Student: The target is a DUF5615 domain-containing protein from Terriglobia.

Target sequence: MKFLLDENLSELHAKTLRSMGHDVVSVVELGLSGADDLDVRDAAIEQARILVTLDADFANILRYPPANTPGVVRLRLHPAVEEAIDTMLRYAIPRLAGINLSGKLAVVDERKIRIRG

Starting minibinder: HREREREREREEEEELLQFIISEAEEKLGRRLPESVIRRIHQEIEAKGDEFTFSMVFRIVTAHAAAVAAQ

Here is the predicted structure of the unmutated complex.
Amino acid sequence: MKFLLDENLSELHAKTLRSMGHDVVSVVELGLSGADDLDVRDAAIEQARILVTLDADFANILRYPPANTPGVVRLRLHPAVEEAIDTMLRYAIPRLAGINLSGKLAVVDERKIRIRG
Amino acid sequence: HREREREREREEEEELLQFIISEAEEKLGRRLPESVIRRIHQEIEAKGDEFTFSMVFRIVTAHAAAVAAQ
């Protein structure tokens, strides 16, 4: 799978996804630190990458429709501690493999994974 | 049905718990003692309806850290 990591995800998370065999680029590596959510979404579309984000705004499908994206994975974890996020990615990403996320929002929350769209 | 949904939820919760335990054991470099596993289950049961990823992660990692400090 091809991913774009939001600014709030760390180099550890990029390394984890790469170690699982995925093609990963971060918002930071693209020089988009501090970019607004629409710019990040547009970058994901341009790069043909599934966006991985902690940002609640991307769960608002009226404001940020997933329809024209390769997919969005939103992680819901409180507190969003780096190691906890890493474990959540190791749990969730293999379970999303084989699902076509194009135009969809996958929400990985404290209890389960949900697909919308 | 309500019973089938609750059974499926419990199975998913146990799968998540076992995954988090396995991740903690890998980082520790050894298996957690059976007595520690029992205490983890007891603490999670005491939470009742509050089963969440964050709660389970915190409980498991705290016990793993205590084991590592021995």

Tutor: Every structure and every change in binding here is a prediction, with nothing measured.

Student: The first candidate is S54N/F57H. Binder S54 hydrogen-bonds to target E110 and the H78 backbone, while F57 rests against target E83, A84 and T87. Is it a tighter or looser binder than the start?

Tutor: Far looser, by prediction, so the start remains the incumbent. No reliable bound arrangement emerges. Asparagine may disrupt serine's hydrogen bonds, or histidine may fit poorly; this pair cannot tell us which.

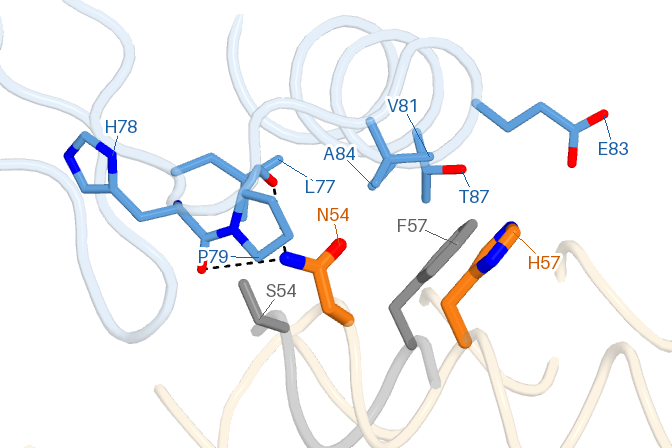
Binder S54N/F57H near target H78, E83, A84 and T87, with old side chains gray, new ones orange and target residues blue. These views use one predicted model apiece and draw its polar contacts as dashes; a bond that most other predictions lack is treated as absent in the text.

Student: In the binder, L16 touches target Y91, and loop residue T52 touches target E110. Is L16M/T52S worth it?

Tutor: Probably, yes. A gain in binding is predicted, and this becomes the incumbent. M16 reaches target R111 and K112 as well as Y91, and S52 keeps the E110 contact. Binder E12, E15 and F51 gain packing too, though F53 loses target A84. Methionine's flexible reach may help, but the mutations share the credit.

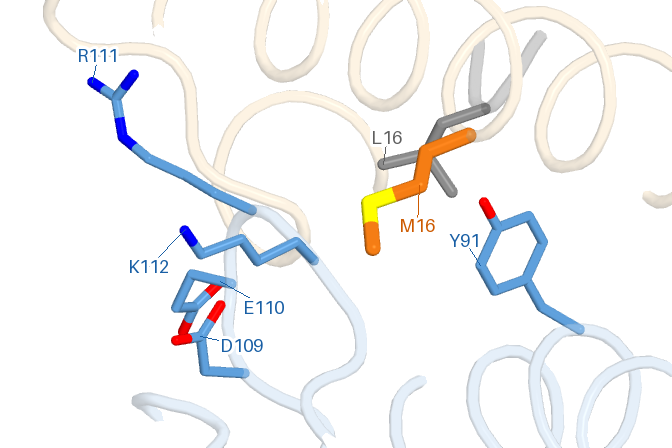
Binder L16M beside target Y91, R111 and K112.

Student: Binder loop residue E50 only grazes target R111. Is E50G tolerated without loss of affinity?

Tutor: Yes, and predicted affinity even improves, so it is carried forward. G50 makes no lasting target contact, leaving the gain unexplained by contacts. Glycine might let the loop turn more easily.

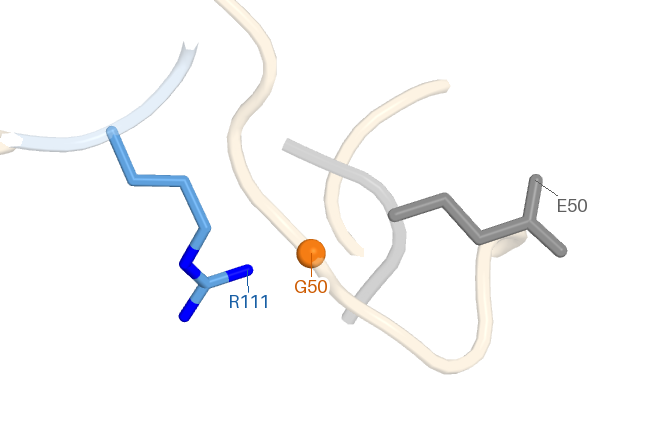
Binder E50G near target R111.

Student: Binder E13 and E15 form salt bridges with target R111 and R95, respectively. F19 lies against target T87, R90 and Y91, and F53 against target L77, A84, T87, M88 and E110. Does E13Q/E15A/F19H/F53L hold the target more firmly than the incumbent does?

Tutor: No, far less firmly in the prediction, with no dependable placement. Removing both charges and both phenyl rings probably costs electrostatic attraction and nonpolar packing together, though no single mutation can be blamed.

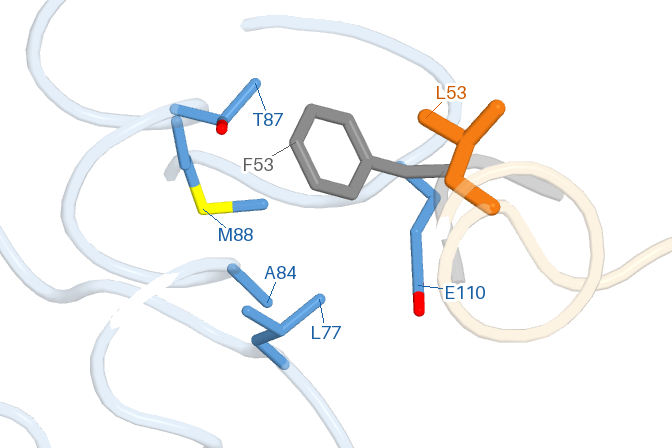
Binder F53L among target L77, A84, T87, M88 and E110.

Student: Binder F51, in the loop, leans on target R111. Summarise the binding consequence of F51D.

Tutor: Greatly reduced binding is predicted, and the complex is uncertain. Aspartate might seem a natural partner for arginine, but it also adds negative charge near binder D49 and target E110. Repulsion or a changed loop shape could be responsible.

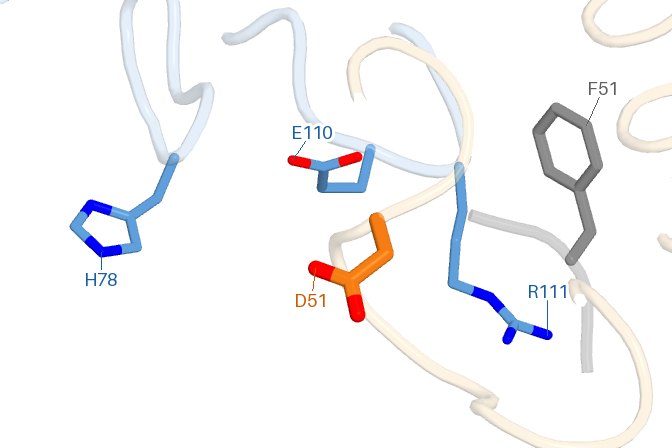
Binder F51D, overlaid on the earlier design's pose, near target H78, E110 and R111.

Student: Next is E12R/E45A/V56A/A62R. Binder E12 brushes target Y91, R111 and K112, and the others have no regular target contact. Tighter or looser than the incumbent?

Tutor: Tighter, as modelled, and all four mutations join the incumbent. R12 settles against target K112, E15 gains a hydrogen bond to target Y91, and E23 meets target T87, while F51 stops packing against target R111. The helices may seat a little differently, but no mutation's contribution is isolated.

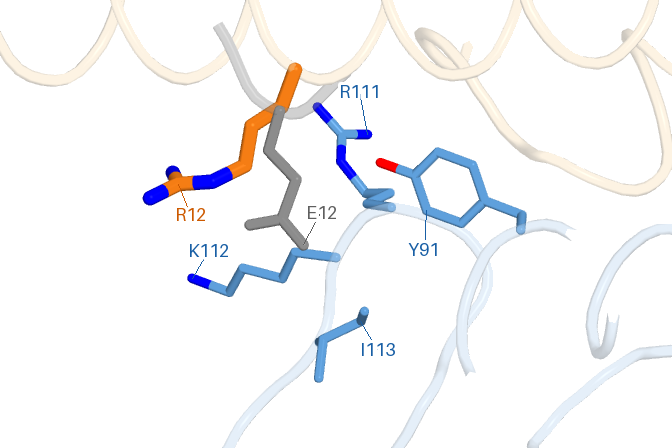
Binder E12R near target Y91, R111 and K112.

Student: Binder F19 and F57 flank target T87, the F51 backbone bonds to target R111, and S54 bonds to target H78 and E110. Is F19L/F51W/S54M/F57T worth making?

Tutor: Probably not; binding is predicted to fall sharply, with no trustworthy bound structure. Leucine and threonine offer less surface than the rings they replace, methionine lacks serine's hydroxyl, and tryptophan adds bulk to the loop. Any of these could contribute.

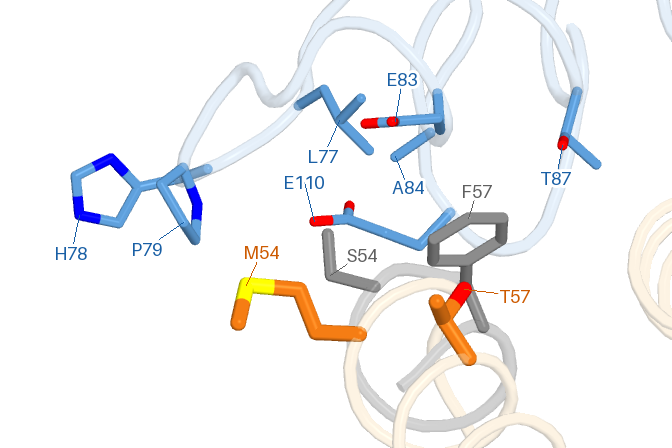
Binder S54M/F57T near target H78, E83, A84, T87 and E110.

Student: Binder E14 has no consistent target partner, while F57 covers target E83, A84 and T87. Is E14M/F57H tolerated?

Tutor: Yes, with predicted affinity about unchanged, so the incumbent stays. M14 remains off the interface. H57 keeps the packing and hydrogen-bonds to target T87, and binder K27 gains a salt bridge to target E83. Histidine's flat ring apparently substitutes well on this partly polar patch.

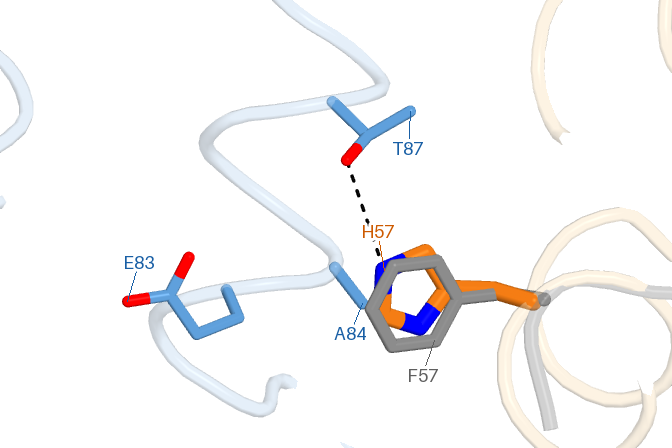
Binder F57H against target E83, A84 and T87.

Student: Q18E/F57H pairs that same ring swap with a mutation at binder Q18, which is clear of the target. Is the target bound more firmly?

Tutor: No, about as firmly, by prediction, and neither mutation is kept. H57 again packs and bonds to target T87. E18 finds no partner, which may be why its charge adds nothing evident.

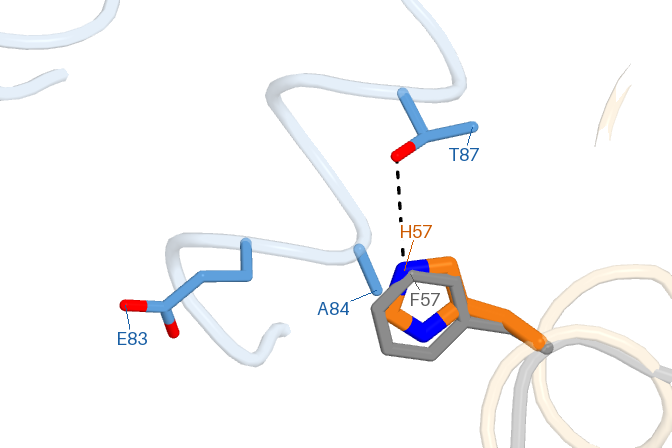
Binder F57H with target E83, A84 and T87.

Student: Binder E23 touches target T87 and forms a salt bridge with R90; binder S54 bonds to target H78 and E110. What does E23A/S54Q do to binding?

Tutor: Predicted binding is much reduced. A23 loses the salt bridge and scarcely reaches T87. Q54 shifts to target L77 and P79, bonding to the P79 backbone; of serine's bonds, only the one from its backbone to E110 survives. Binder E15 also loses packing against target Y91. The new contacts seem poor compensation, though either mutation could dominate.

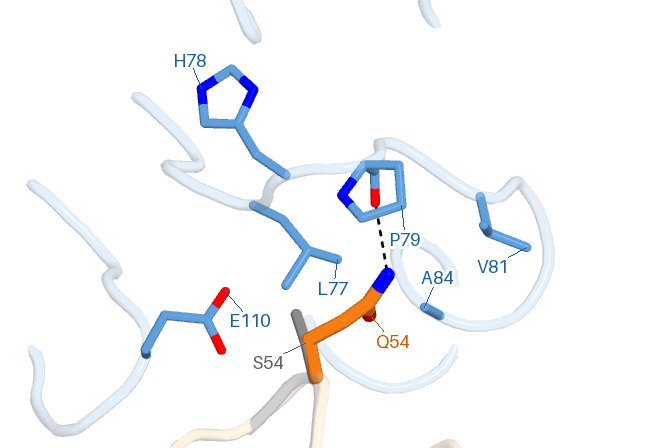
Binder S54Q near target L77, H78, P79 and E110.

Student: Binder I20, in the first helix, makes only glancing contact with target T87. Is I20E tighter or looser?

Tutor: Far looser is the prediction, and no convincing complex forms. So faint a contact hardly explains that. Isoleucine probably supports the binder's own core, where burying a charge would be costly.

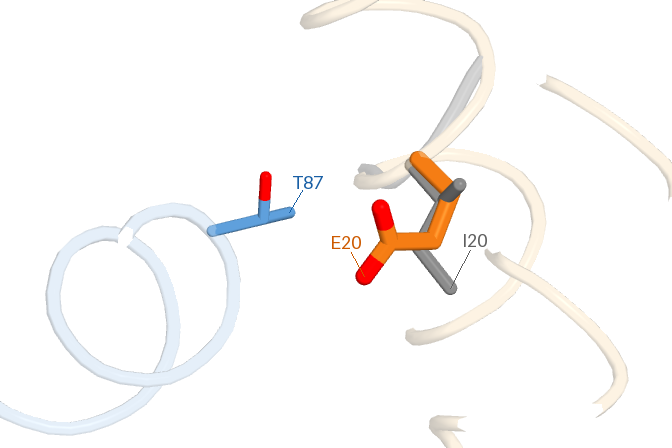
Binder I20E, overlaid on the earlier design's pose, near target T87.

Student: Binder I44, in the second helix, has no sustained target contact. Is I44V worth it?

Tutor: Not for binding; little change is expected, and I44 stays. Valine also sits off the interface and probably preserves enough nonpolar bulk.

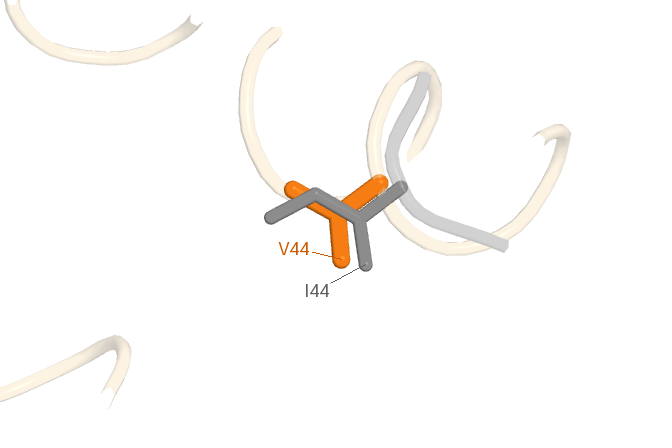
Binder I44V, with no target residue close enough to draw.

Student: Is F57H tolerated alone, at the binder's contact with target E83, A84 and T87?

Tutor: Yes, computed affinity is about the same, and the incumbent keeps F57. The packing persists, and the added hydrogen bond to T87 may merely repay the cost of taking histidine out of water. This points to S54N as the likelier problem in the first candidate, although that had a different background.

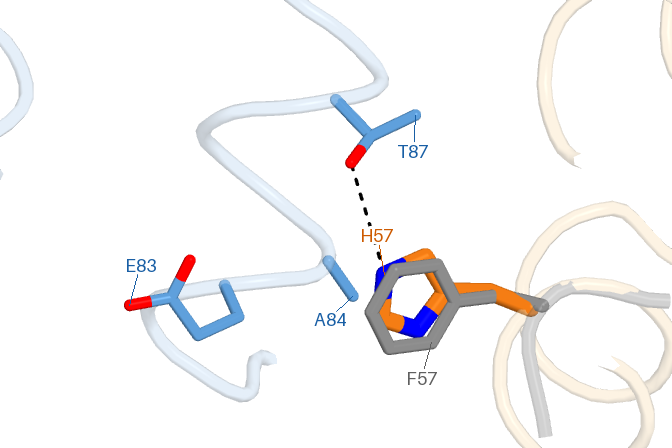
Binder F57H beside target E83, A84 and T87.

Student: Binder T61, in the third helix, makes no persistent target contact. Does T61S give a firmer hold?

Tutor: No, the modelled hold is about as firm, so it is not adopted. Binder M16 picks up target E110, but S61 stays out of contact, suggesting that threonine's methyl group matters little here.

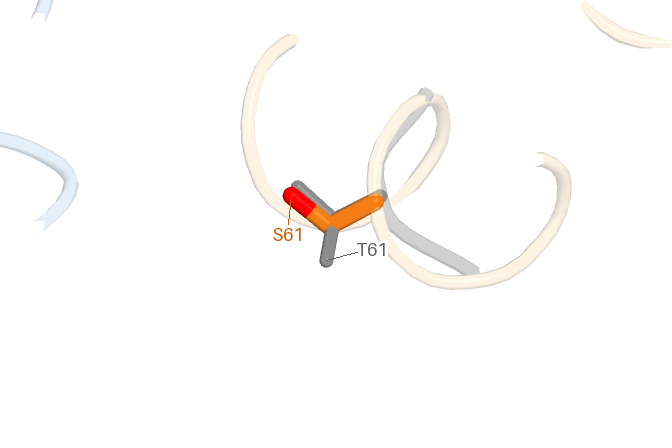
Binder T61S, with no target residue near enough to show.

Student: Binder S52 sits against target E110. Summarise the effect of S52G.

Tutor: Reduced binding is predicted. G52 only skims target E110 and R111, while binder E15 and M16 lose packing against target Y91 and R111, respectively. A small side chain may steady this part of the loop, in contrast to position 50, where glycine is favored.

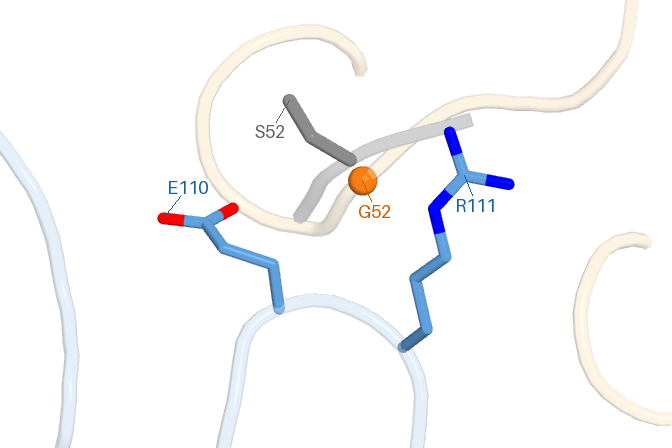
Binder S52G near target E110 and R111.

Student: Binder M16 spans target Y91, R111 and K112, and S52 meets target E110; binder K47 and R62 lack stable target contacts. Is M16L/K47G/S52T/R62A tighter or looser?

Tutor: Looser, as predicted. L16 reaches only Y91, T52 still meets E110, and G47 and A62 stay off the interface. Binder E15 loses its hold on target Y91, though F53 regains target A84. This roughly mirrors the gain from L16M/T52S, supporting that pair, but the other two mutations may also matter.

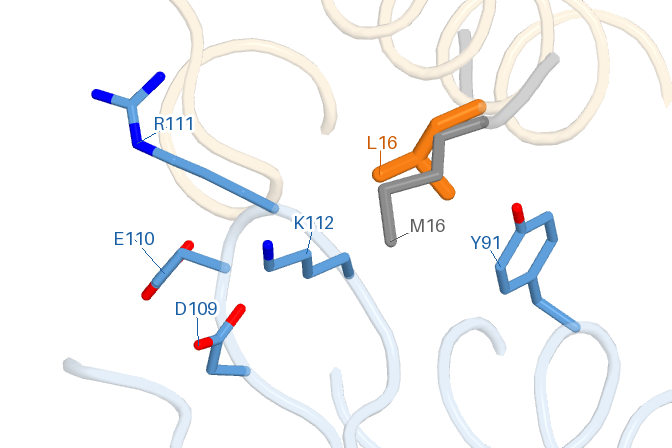
Binder M16L beside target Y91, R111 and K112.

Student: What about V36T, at a second-helix binder position that does not engage the target? Worth it?

Tutor: Not for binding; no real change is expected, and V36 stays. Threonine does not engage the target either, and its similar shape probably makes it an easy substitute.

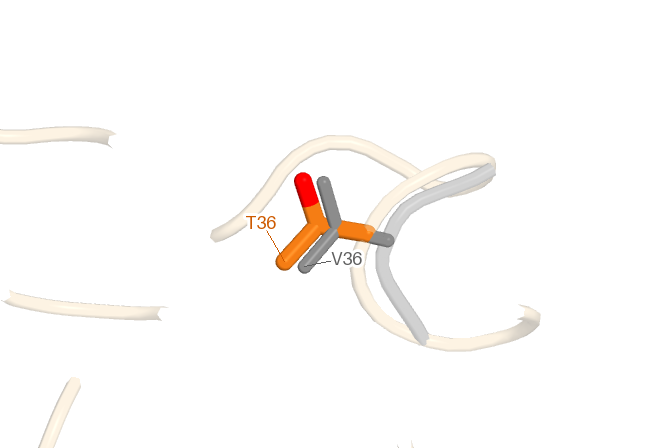
Binder V36T, with no target residue within drawing range.

Student: Binder M16 and F19 both touch target Y91, with M16 also on target R111 and K112, and F19 on target T87 and R90. Is M16Q/F19H tolerated?

Tutor: No, a large loss of affinity is predicted, and the binder's placement becomes uncertain. Making both side chains polar probably weakens the packing around Y91. Their effects are not separated, so histidine's acceptability at 57 cannot be assumed at 19.

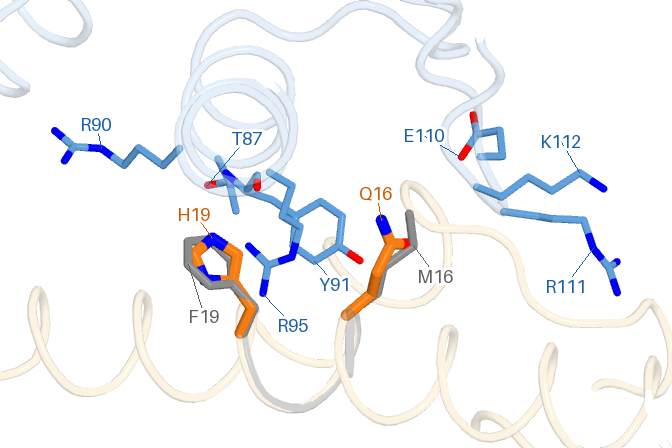
Binder M16Q/F19H, overlaid on the earlier design's pose, near target T87, R90, Y91, R111 and K112.

Student: Binder F53 nestles among target L77, T87, M88 and E110, and its backbone hydrogen-bonds to E110. Does F53Y bind more firmly?

Tutor: No, about as firmly in the prediction, so F53 stays. Y53 keeps the E110 bonds, trades packing against T87 for target A84, and hydrogen-bonds to the A84 and M88 backbones. Binder M16 loses target R111. The site appears to accommodate the hydroxyl without a net reward.

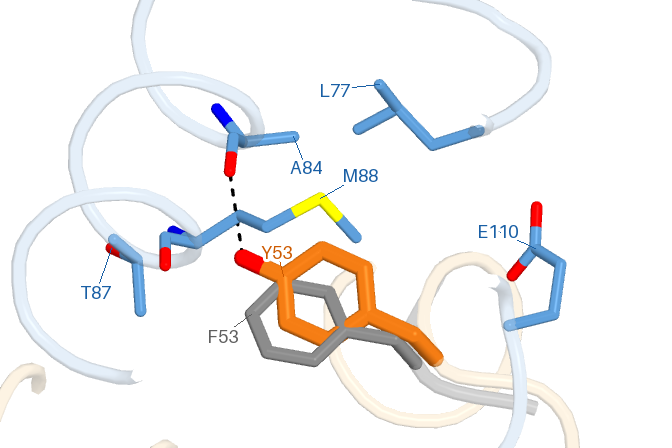
Binder F53Y among target L77, A84, T87, M88 and E110.

Student: Which design is best overall?

Tutor: The incumbent carrying E12R/L16M/E45A/E50G/T52S/V56A/A62R. It is predicted to bind far better than the start, with a confidently modelled interface.

Final sequence: HREREREREREREEEMLQFIISEAEEKLGRRLPESVIRRIHQEIAAKGDGFSFSMAFRIVTRHAAAVAAQ

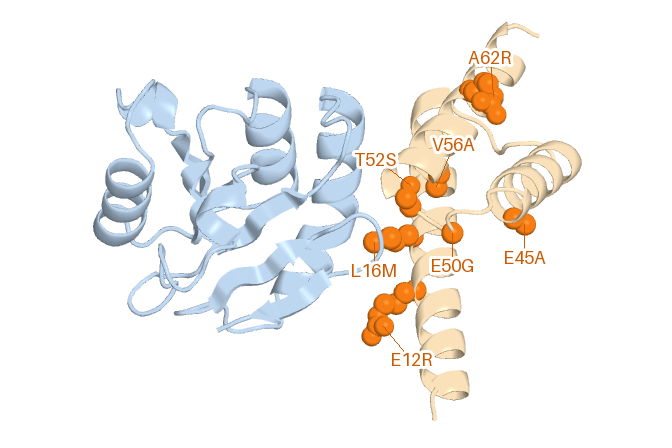
The whole final complex, with the target pale blue, the binder pale orange and side chains that differ from the start as orange spheres.

Student: What does this target want from a binder?

Tutor: The predictions favor large, mostly nonpolar side chains along the target helix bearing T87 and Y91: methionine at binder position 16, phenylalanine at 19, and rings at 53 and 57. Tyrosine at 53 or histidine at 57 serves about as well as phenylalanine, so extra hydrogen bonds need not bring a gain.

Against the target's loops, they favor small binder residues: S52 beside target E110, and S54 bonding to target H78 and E110. Glycine suits nearby position 50, while the backbones of binder F51 and F53 hold target R111 and E110. Around this center, acidic binder residues E13, E15 and E23 pair with target R111, R95 and R90, though none is tested alone.

The predictions argue against acidic residues at binder positions 20 and 51, and against glycine at 52. With less certainty, because the mutations come in combinations, they also discourage enlarging S54, removing the salt bridges, or making positions 16 and 19 polar.